# A nanobody against a DNA-binding protein from Gemmatimonadota

Target, a DNA-binding protein from Gemmatimonadota: MTKTDATHPNADAFPLVGGQALRALAHAGIRSLSELSLWTEHDLSQLHGIGPKALRLLKESLANVGRHLRLPS

Starting nanobody (VHH), numbered sequentially along the chain: QVQLQESGGGLVEAGGSLRLSCLGSGLRGPDSPVGWFRQAPGKEREFVASIVLSSGSTNYADSVKGRFTISRDNAKNTVYLQMSSLKPEDTAVYYCAGIDPRFRLVWGQGTQVTVSS

This is the structural model for those sequences.
Amino acid sequence: MTKTDATHPNADAFPLVGGQALRALAHAGIRSLSELSLWTEHDLSQLHGIGPKALRLLKESLANVGRHLRLPS
Amino acid sequence: QVQLQESGGGLVEAGGSLRLSCLGSGLRGPDSPVGWFRQAPGKEREFVASIVLSSGSTNYADSVKGRFTISRDNAKNTVYLQMSSLKPEDTAVYYCAGIDPRFRLVWGQGTQVTVSS
């Protein structure tokens, strides 16, 4: 049997959030989904270019891999 | 200017314990987080744990829950990662990270943790 080494999804890749949001993430030095776990939803919303749609997509992508943004205290 | 310096890495046998330290200064403010990430050979850097300096609120990756504890000593400007029940898959360079006053993610130089079987 040849076990095909299927392309595993890059669990750390950003979803399609749009160019403005990607530039905001890059400007903040955030290169991957796992790095978002340092950020609350509120703190991310402070980055200009990160709107409600981008936030929802990022949260959804994190949830799909069993992760989440930093929870507020 | 933010400065982060990790220490405490080393070689430890499986099942053992190790405490990492991150000495930090110049972070955005008391509600700023400090976190630990790790990068194993051939893998992507991954989140391990974080703490909010003012509140002490913590967050952990599922892979380390129950084994790792993050804490801080604000008087010493230091965040600790207490690692226990270590496994060979915990072998990685561990990085401290924070957020600077311009909302930019900043990193320390890293400290090597090697867990032998």
């Amino acid at each position: 049997m040849t076990k095909t080494d299927a392309t595993h999804p890059n669990a750390d890749a950003f979803p399609l959030v749009g160019g403005q949001a990607l530039r905001a993430l890059a400007h903040a030095g955030i290169r991957s989904l796992s790095e978002l776990s340092l950020w609350t939803e509120h703190d991310l919303s402070q980055l200009h270019g990160i709107g409600p749609k981008a936030l929802r997509l990022l949260k959804e992508s994190l949830a799909n891999v069993g992760r989440h943004l930093r929870l507020p205290s | 200017q933010v400065q982060l310096q990790e220490s405490g890495g080393g070689l430890v046998e499986a099942g053992g314990s190790l405490r990492l330290s991150c000495l930090g200064s110049g972070l955005r403010g008391p509600d700023s987080p400090v976190g630990w990430f790790r990068q194993a050979p051939g893998k992507e850097r991954e989140f391990v744990a974080s703490i909010v300096l003012s509140s002490g609120s913590t967050n952990y990756a599922d892979s380390v829950k129950g084994r790792f504890t993050i804490s801080r000593d604000n008087a010493k400007n230091t965040v600790y990662l207490q690692m226990s029940s270590l496994k060979p898959e915990d072998t990685a360079v561990y990085y401290c990270a924070g957020i600077d006053p311009r909302f930019r993610l900043v990193w320390g130089q890293g400290t090597q943790v090697t867990v032998s079987s």

All structures here are computational predictions, and every outcome comes from scoring the modelled interface rather than from a measurement.

## CDR3 and CDR1 near target Ala28 and Leu38

The first design makes the CDR3 replacement L105R and ranks far worse than the starting nanobody, which remains the template. Binder Leu105 lies against target Gly29 and Glu35, and its backbone hydrogen-bonds to that of Ala28. Arginine might seem a natural partner for the glutamate, but the variant cannot be placed reliably on the target. A long, charged side chain probably fits poorly where the leucine sits.

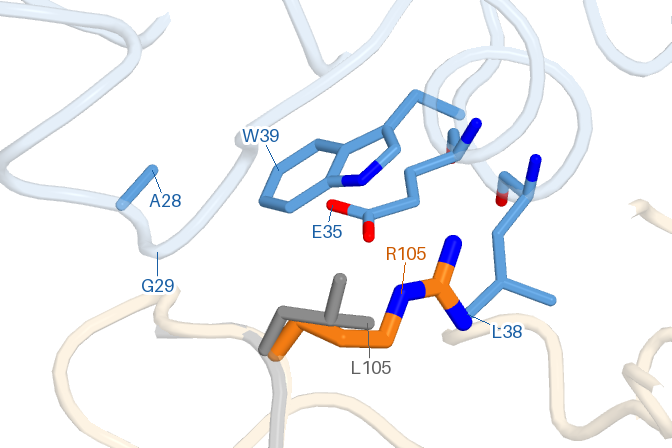
L105R laid onto the earlier design's pose near target Ala28, Gly29 and Glu35, with the old side chain in gray, the new one in orange and target residues in blue. Each close-up shows one of several predicted models, with close polar atoms joined by dashes; the discussion ignores those that don't recur across predictions.

With P33I in CDR1, the modelled interface deteriorates sharply, and the proline stays. Its ring rests against target Leu38 and Arg70, whereas the isoleucine design has no dependable pose. Both residues are nonpolar, so what matters may be proline's compact shape or the restraint it puts on the loop.

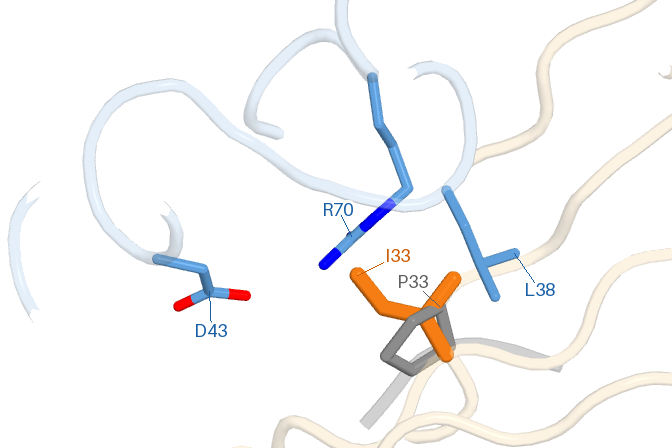
P33I laid onto the earlier design's pose, with target Leu38, Asp43 and Arg70.

## CDR2 and the target's C-terminal loop

Combining S55T, S57I and N59A in CDR2 leaves the ranking about the same, and none is kept. Thr55 only grazes target Ser73, as the serine did. Ile57 makes fuller contact with Ser73, while Ala59 gives up the asparagine's faint contacts with target Ser37 and His68. These peripheral changes may each matter little, or they may cancel.

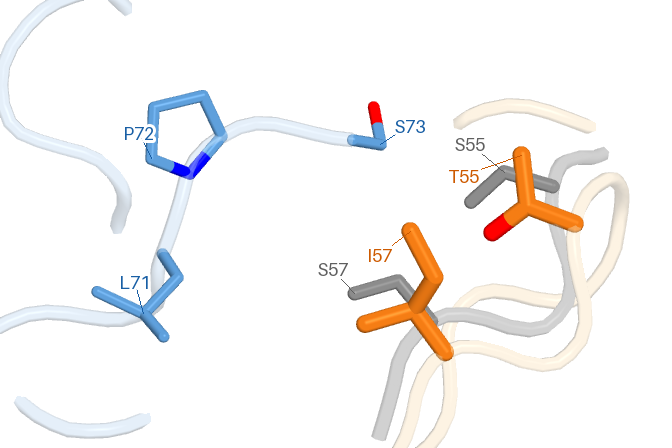
S57I and S55T beside target Leu71, Pro72 and Ser73.

The replacement V52T, also in CDR2, ranks better and becomes the template. Binder Val52 simply leans against target Arg70, while Thr52 hydrogen-bonds to it. Threonine has nearly the shape of valine, with a hydroxyl in place of a methyl, so the gain plausibly comes from offering a polar partner without adding bulk.

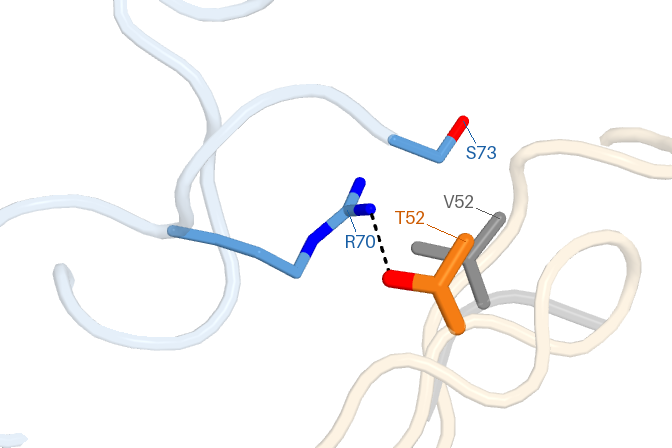
V52T with target Arg70 and Ser73.

S55D makes no appreciable difference to the score and is not carried forward. Where binder Ser55 brushes target Ser73, the aspartate sits against it and forms a hydrogen bond. Elsewhere, binder Phe103 loses contact with target Asp43, and binder Arg45 is no longer close to the like-charged target Arg31. A hydrogen bond at the end of the target chain may be worth little because water competes for it.

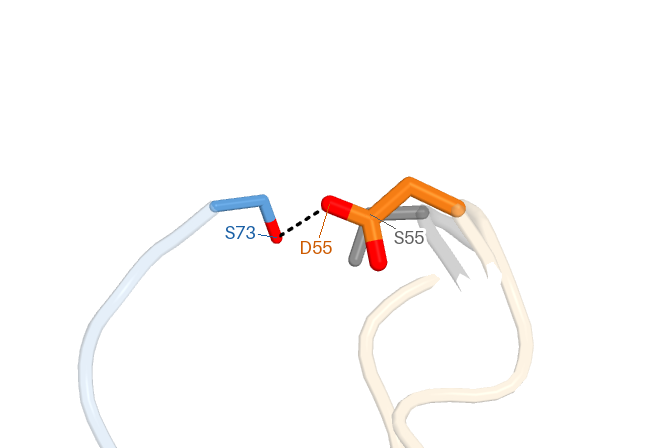
S55D next to target Ser73.

## CDR3 near target Trp39 and Asp43

The modelled interface improves with F103R, which joins Thr52 in the template. Binder Phe103 lies against target Trp39, Asp43 and Leu47. The arginine keeps the Trp39 and Leu47 contacts, reaches Gln46 and forms a salt bridge with Asp43. It seems well suited to this mixed patch, with a hydrocarbon stem for the nonpolar residues and a charged tip for the carboxylate. Binder Arg28 also ceases to sit near the like-charged target Arg70, and binder Phe37 loses contact with target Ser34.

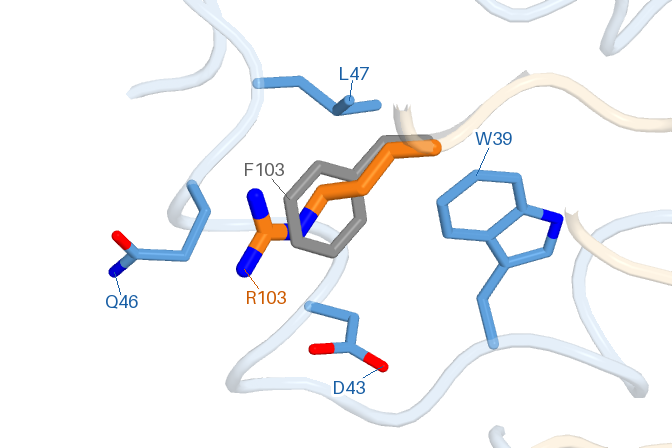
F103R among target Trp39, Asp43, Gln46 and Leu47.

## CDR2 at target Ser73

On the template carrying Arg103, S55D again ranks about level, so Ser55 stays. The serine here already rests against target Ser73, and the aspartate adds a hydrogen bond to that contact. In both backgrounds, then, an extra bond at this edge brings no net predicted benefit.

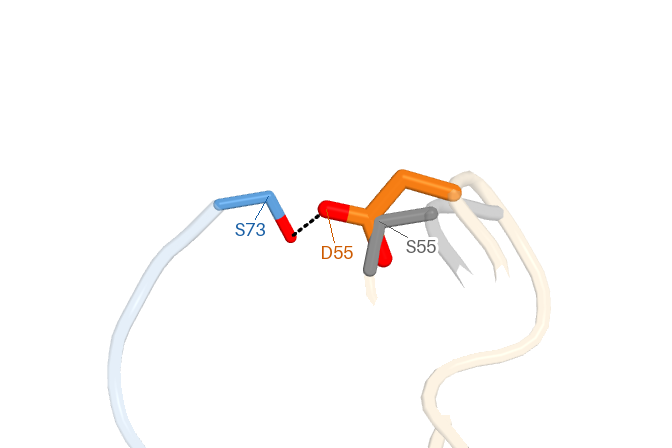
S55D and target Ser73.

## The end of CDR1 near target Leu38

V34F is expected to hurt badly, and the template keeps its valine. Old and new residues alike have only marginal contact with target Leu38, so the contacts do not explain the result. This position usually points into a nanobody's core, where a phenyl ring could disturb the support for CDR1.

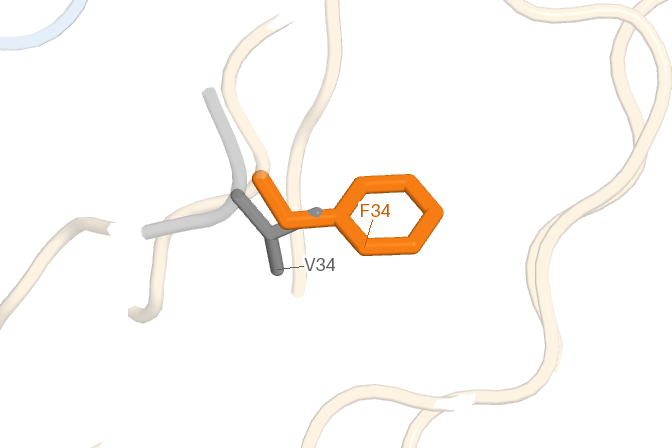
V34F, with no target residue close enough to be drawn.

The neighbouring replacement G35S is far inferior by the score and is also dropped. Binder Gly35 hardly reaches target Leu38, while the serine presses against it, and framework Phe47 loses its contact with target Ser37. My reading is that the glycine leaves room for Leu38, and that even a small side chain alters how the two surfaces meet.

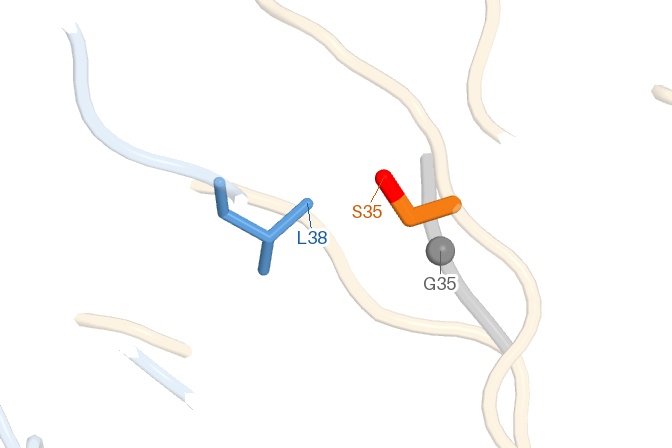
G35S beside target Leu38.

## The margins of CDR2 and CDR3

A design carrying S57H and N59D in CDR2, together with D100S in CDR3, ranks better, and all three enter the template. Binder Ser57 has no persistent target contact, and His57 only skims target Leu71. Position 59 stays in light contact with target His68, and neither residue at 100 engages the target steadily. The contacts do not account for the gain, and this design cannot assign it to any one replacement.

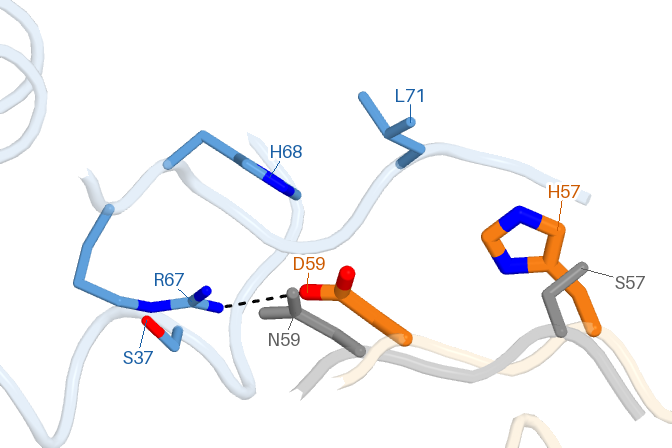
N59D and S57H with target Ser37, Arg67, His68 and Leu71.

## CDR3 and CDR2 around target Leu38, Trp39 and Arg70

With I99M in CDR3 the design ranks worse, so the isoleucine is retained. Binder Ile99 touches both target Leu38 and Trp39, but methionine holds only Trp39. Binder Arg103 also loses target Leu47, and binder Arg45 comes near the like-charged target Arg31. New contacts from binder Leu105 to target Ile30 and Leu38 do not appear to compensate. The flexible methionine probably fills this nonpolar site less snugly.

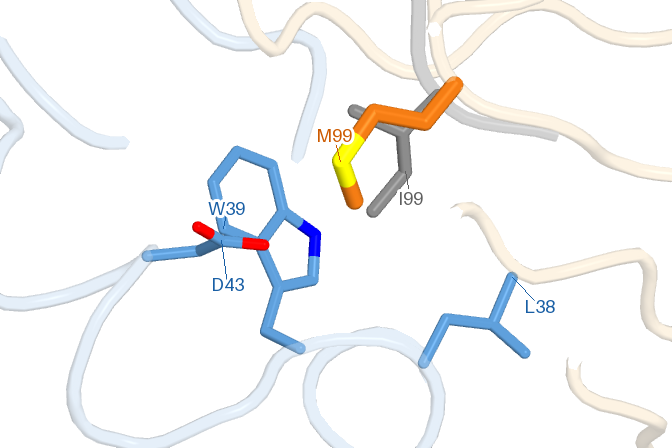
I99M with target Leu38, Trp39 and Asp43.

Reverting position 52 with T52V makes the modelled interface deteriorate, and Thr52 stays. The hydrogen bond to target Arg70 disappears, leaving the valine in only glancing contact with Arg70 and Ser73. The comparison has now been made in both directions, which strengthens the inference that the hydroxyl is what helps.

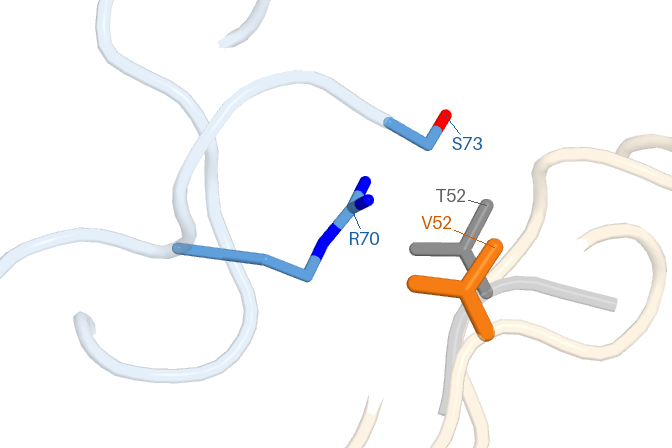
T52V near target Arg70 and Ser73.

S50Q in CDR2, combined with G98W and I99V in CDR3, ranks far worse, and the template is unchanged. Gln50 makes firmer contact than the serine with target Leu38 and Arg70. Trp98, for all its size, has as little contact with Leu38 as the glycine, and Val99 keeps both Leu38 and Trp39. Binder Asp31 trades its backbone hydrogen bond to Arg70 for a salt bridge, and binder Arg45 approaches target Arg31. Crowding from the larger side chains is plausible, but the three replacements cannot be separated.

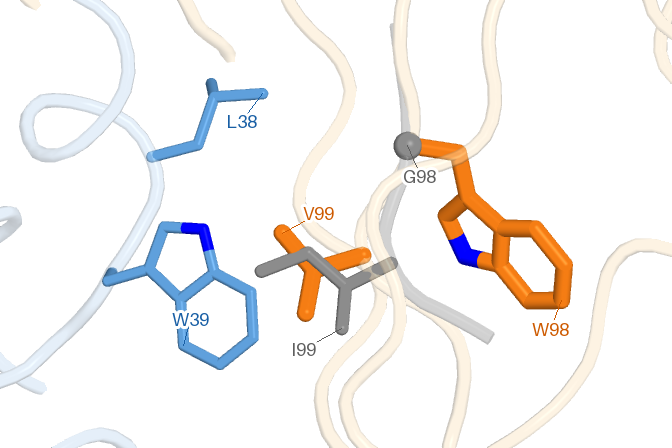
I99V and G98W with target Leu38 and Trp39.

H57S, on its own, scores much like the template, which keeps His57. The binder merely exchanges a light touch on target Leu71 for one on Ser73. This suggests that the earlier triple replacement owes its gain to N59D, D100S or both, rather than to the histidine.

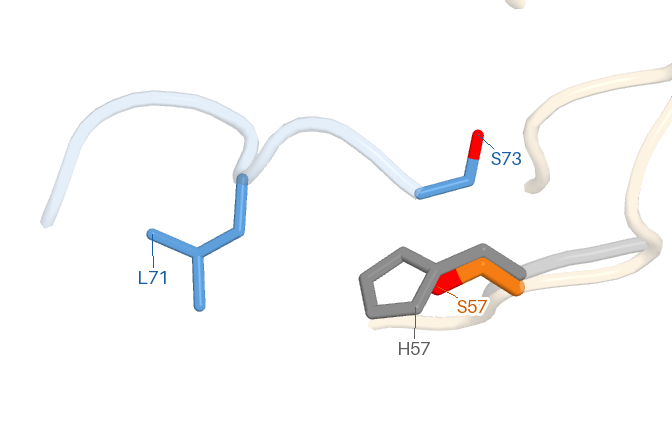
H57S beside target Leu71 and Ser73.

The conservative replacement I99L is inferior by the score and is set aside. Like methionine, leucine keeps target Trp39 but loses Leu38. Isoleucine and valine, which both branch at the beta carbon, maintain both contacts, so bulk close to the binder's backbone seems to be what reaches Leu38. Valine has appeared only alongside other replacements, so its own effect on the score is unknown.

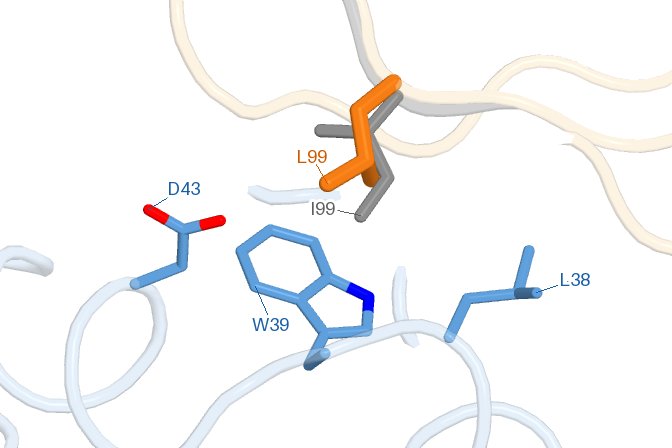
I99L with target Leu38, Trp39 and Asp43.

## CDR1 and CDR3 along the target's helices

The modelled interface deteriorates greatly with G35D, and the glycine remains. Where binder Gly35 has only slight contact with target Leu38, the aspartate lies against it and hydrogen-bonds to target Ser37. Binder Leu105 also gains contact with Leu38. As with serine, more contact accompanies a much poorer design, consistent with a site that has little room for a side chain or little tolerance for a polar one.

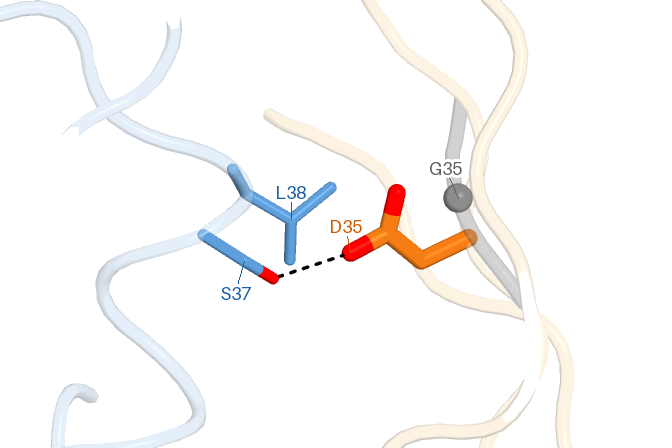
G35D next to target Ser37 and Leu38.

Applied to the present template, L105R once more ranks far worse and is discarded. Binder Leu105 still has its backbone hydrogen bond to target Ala28 and its contacts with Gly29 and Glu35, while the arginine design again has no trustworthy placement. The gains elsewhere do not rescue it, which points to a local need for the leucine's size or nonpolar character.

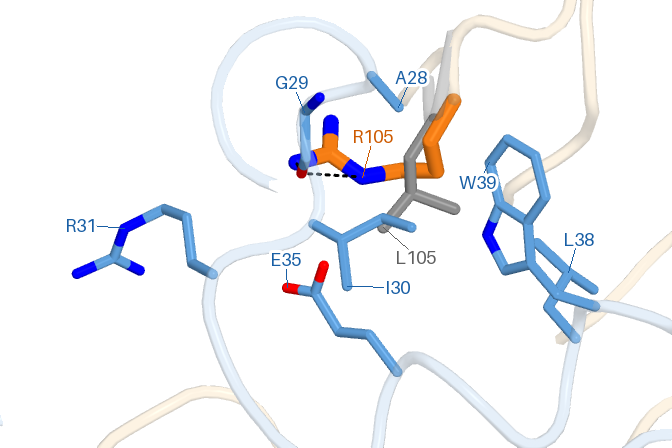
L105R with target Ala28, Gly29, Arg31, Glu35 and Leu38.

Next door, R104Y is expected neither to help nor to hurt appreciably, and Arg104 is kept. The binder's arginine hydrogen-bonds to the backbone of target His27 and rests on Ala28, while tyrosine preserves only the Ala28 contact. Either that bond contributes little or the aromatic ring makes up for its loss.

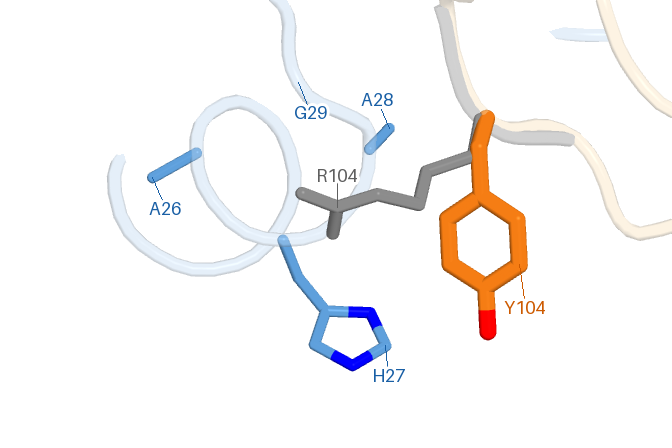
R104Y with target Ala26, His27, Ala28 and Gly29.

## CDR2 at the target's C-terminus

S55R ranks worse than the template and is not adopted. Serine and arginine both make only fleeting contact with target Ser73, and the differences lie elsewhere. Binder Asp31 and Thr52 lose their hydrogen bonds to target Arg70, and binder Arg103 loses its salt bridge with target Asp43. Since aspartate is tolerated here, the added positive charge or length may unsettle the arrangement around Arg70.

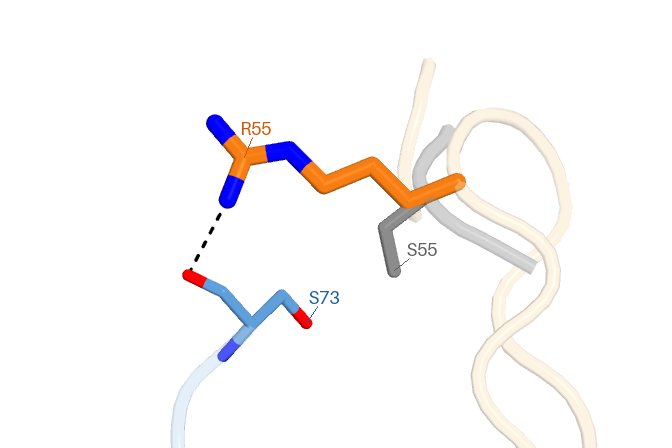
S55R beside target Ser73.

## The complex as a whole

The best design carries V52T, S57H, N59D, D100S and F103R. It ranks far better than the starting nanobody, and its interface is predicted with confidence.

Final nanobody: QVQLQESGGGLVEAGGSLRLSCLGSGLRGPDSPVGWFRQAPGKEREFVASITLSSGHTDYADSVKGRFTISRDNAKNTVYLQMSSLKPEDTAVYYCAGISPRRRLVWGQGTQVTVSS

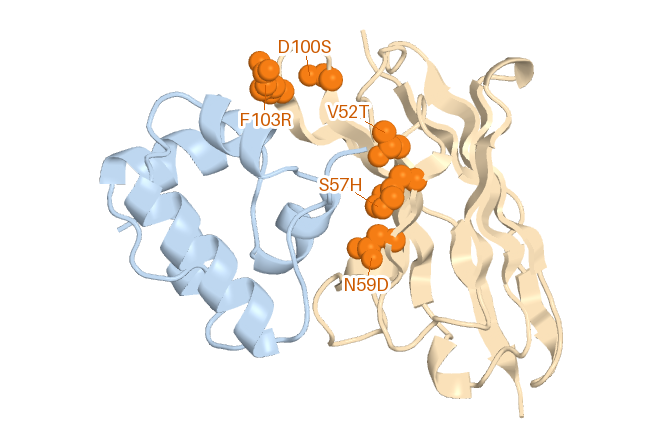
The whole final complex, with the target in pale blue, the binder in pale orange and the side chains that differ from the start as orange spheres.

## What this target wants from a binder

The predictions favor a close nonpolar fit around target Leu38 and Trp39. Binder Ile99 spans both, and does better than leucine or methionine. Pro33 lies against Leu38 and Arg70, while Leu105 sits by Gly29 and Glu35 with its backbone bonded to Ala28. The framework contributes too, with binder Phe37 and Trp107 against target Glu35, Phe47 against Ser37 and Arg67, and the Arg45 backbone bonded to Ser34, although none of these was varied.

Around that centre, the models favor well-placed polar groups. Binder position 52 prefers threonine's hydroxyl for target Arg70, which also bonds to the backbone of binder Asp31. Position 103 prefers arginine, which pairs with target Asp43 while still covering Trp39 and Leu47. Binder Asp59 and Ser100 are worth keeping together, though their separate roles are unresolved. There is more freedom at 57, at 104, where tyrosine serves about as well as arginine, and at 55, where aspartate is neutral.

The predictions argue against arginine at binder positions 105 and 55, isoleucine in place of Pro33, phenylalanine in place of Val34, and the combination of S50Q, G98W and I99V. They also favor leaving Gly35 alone: serine and aspartate both add contact with the target there, yet both rank far worse.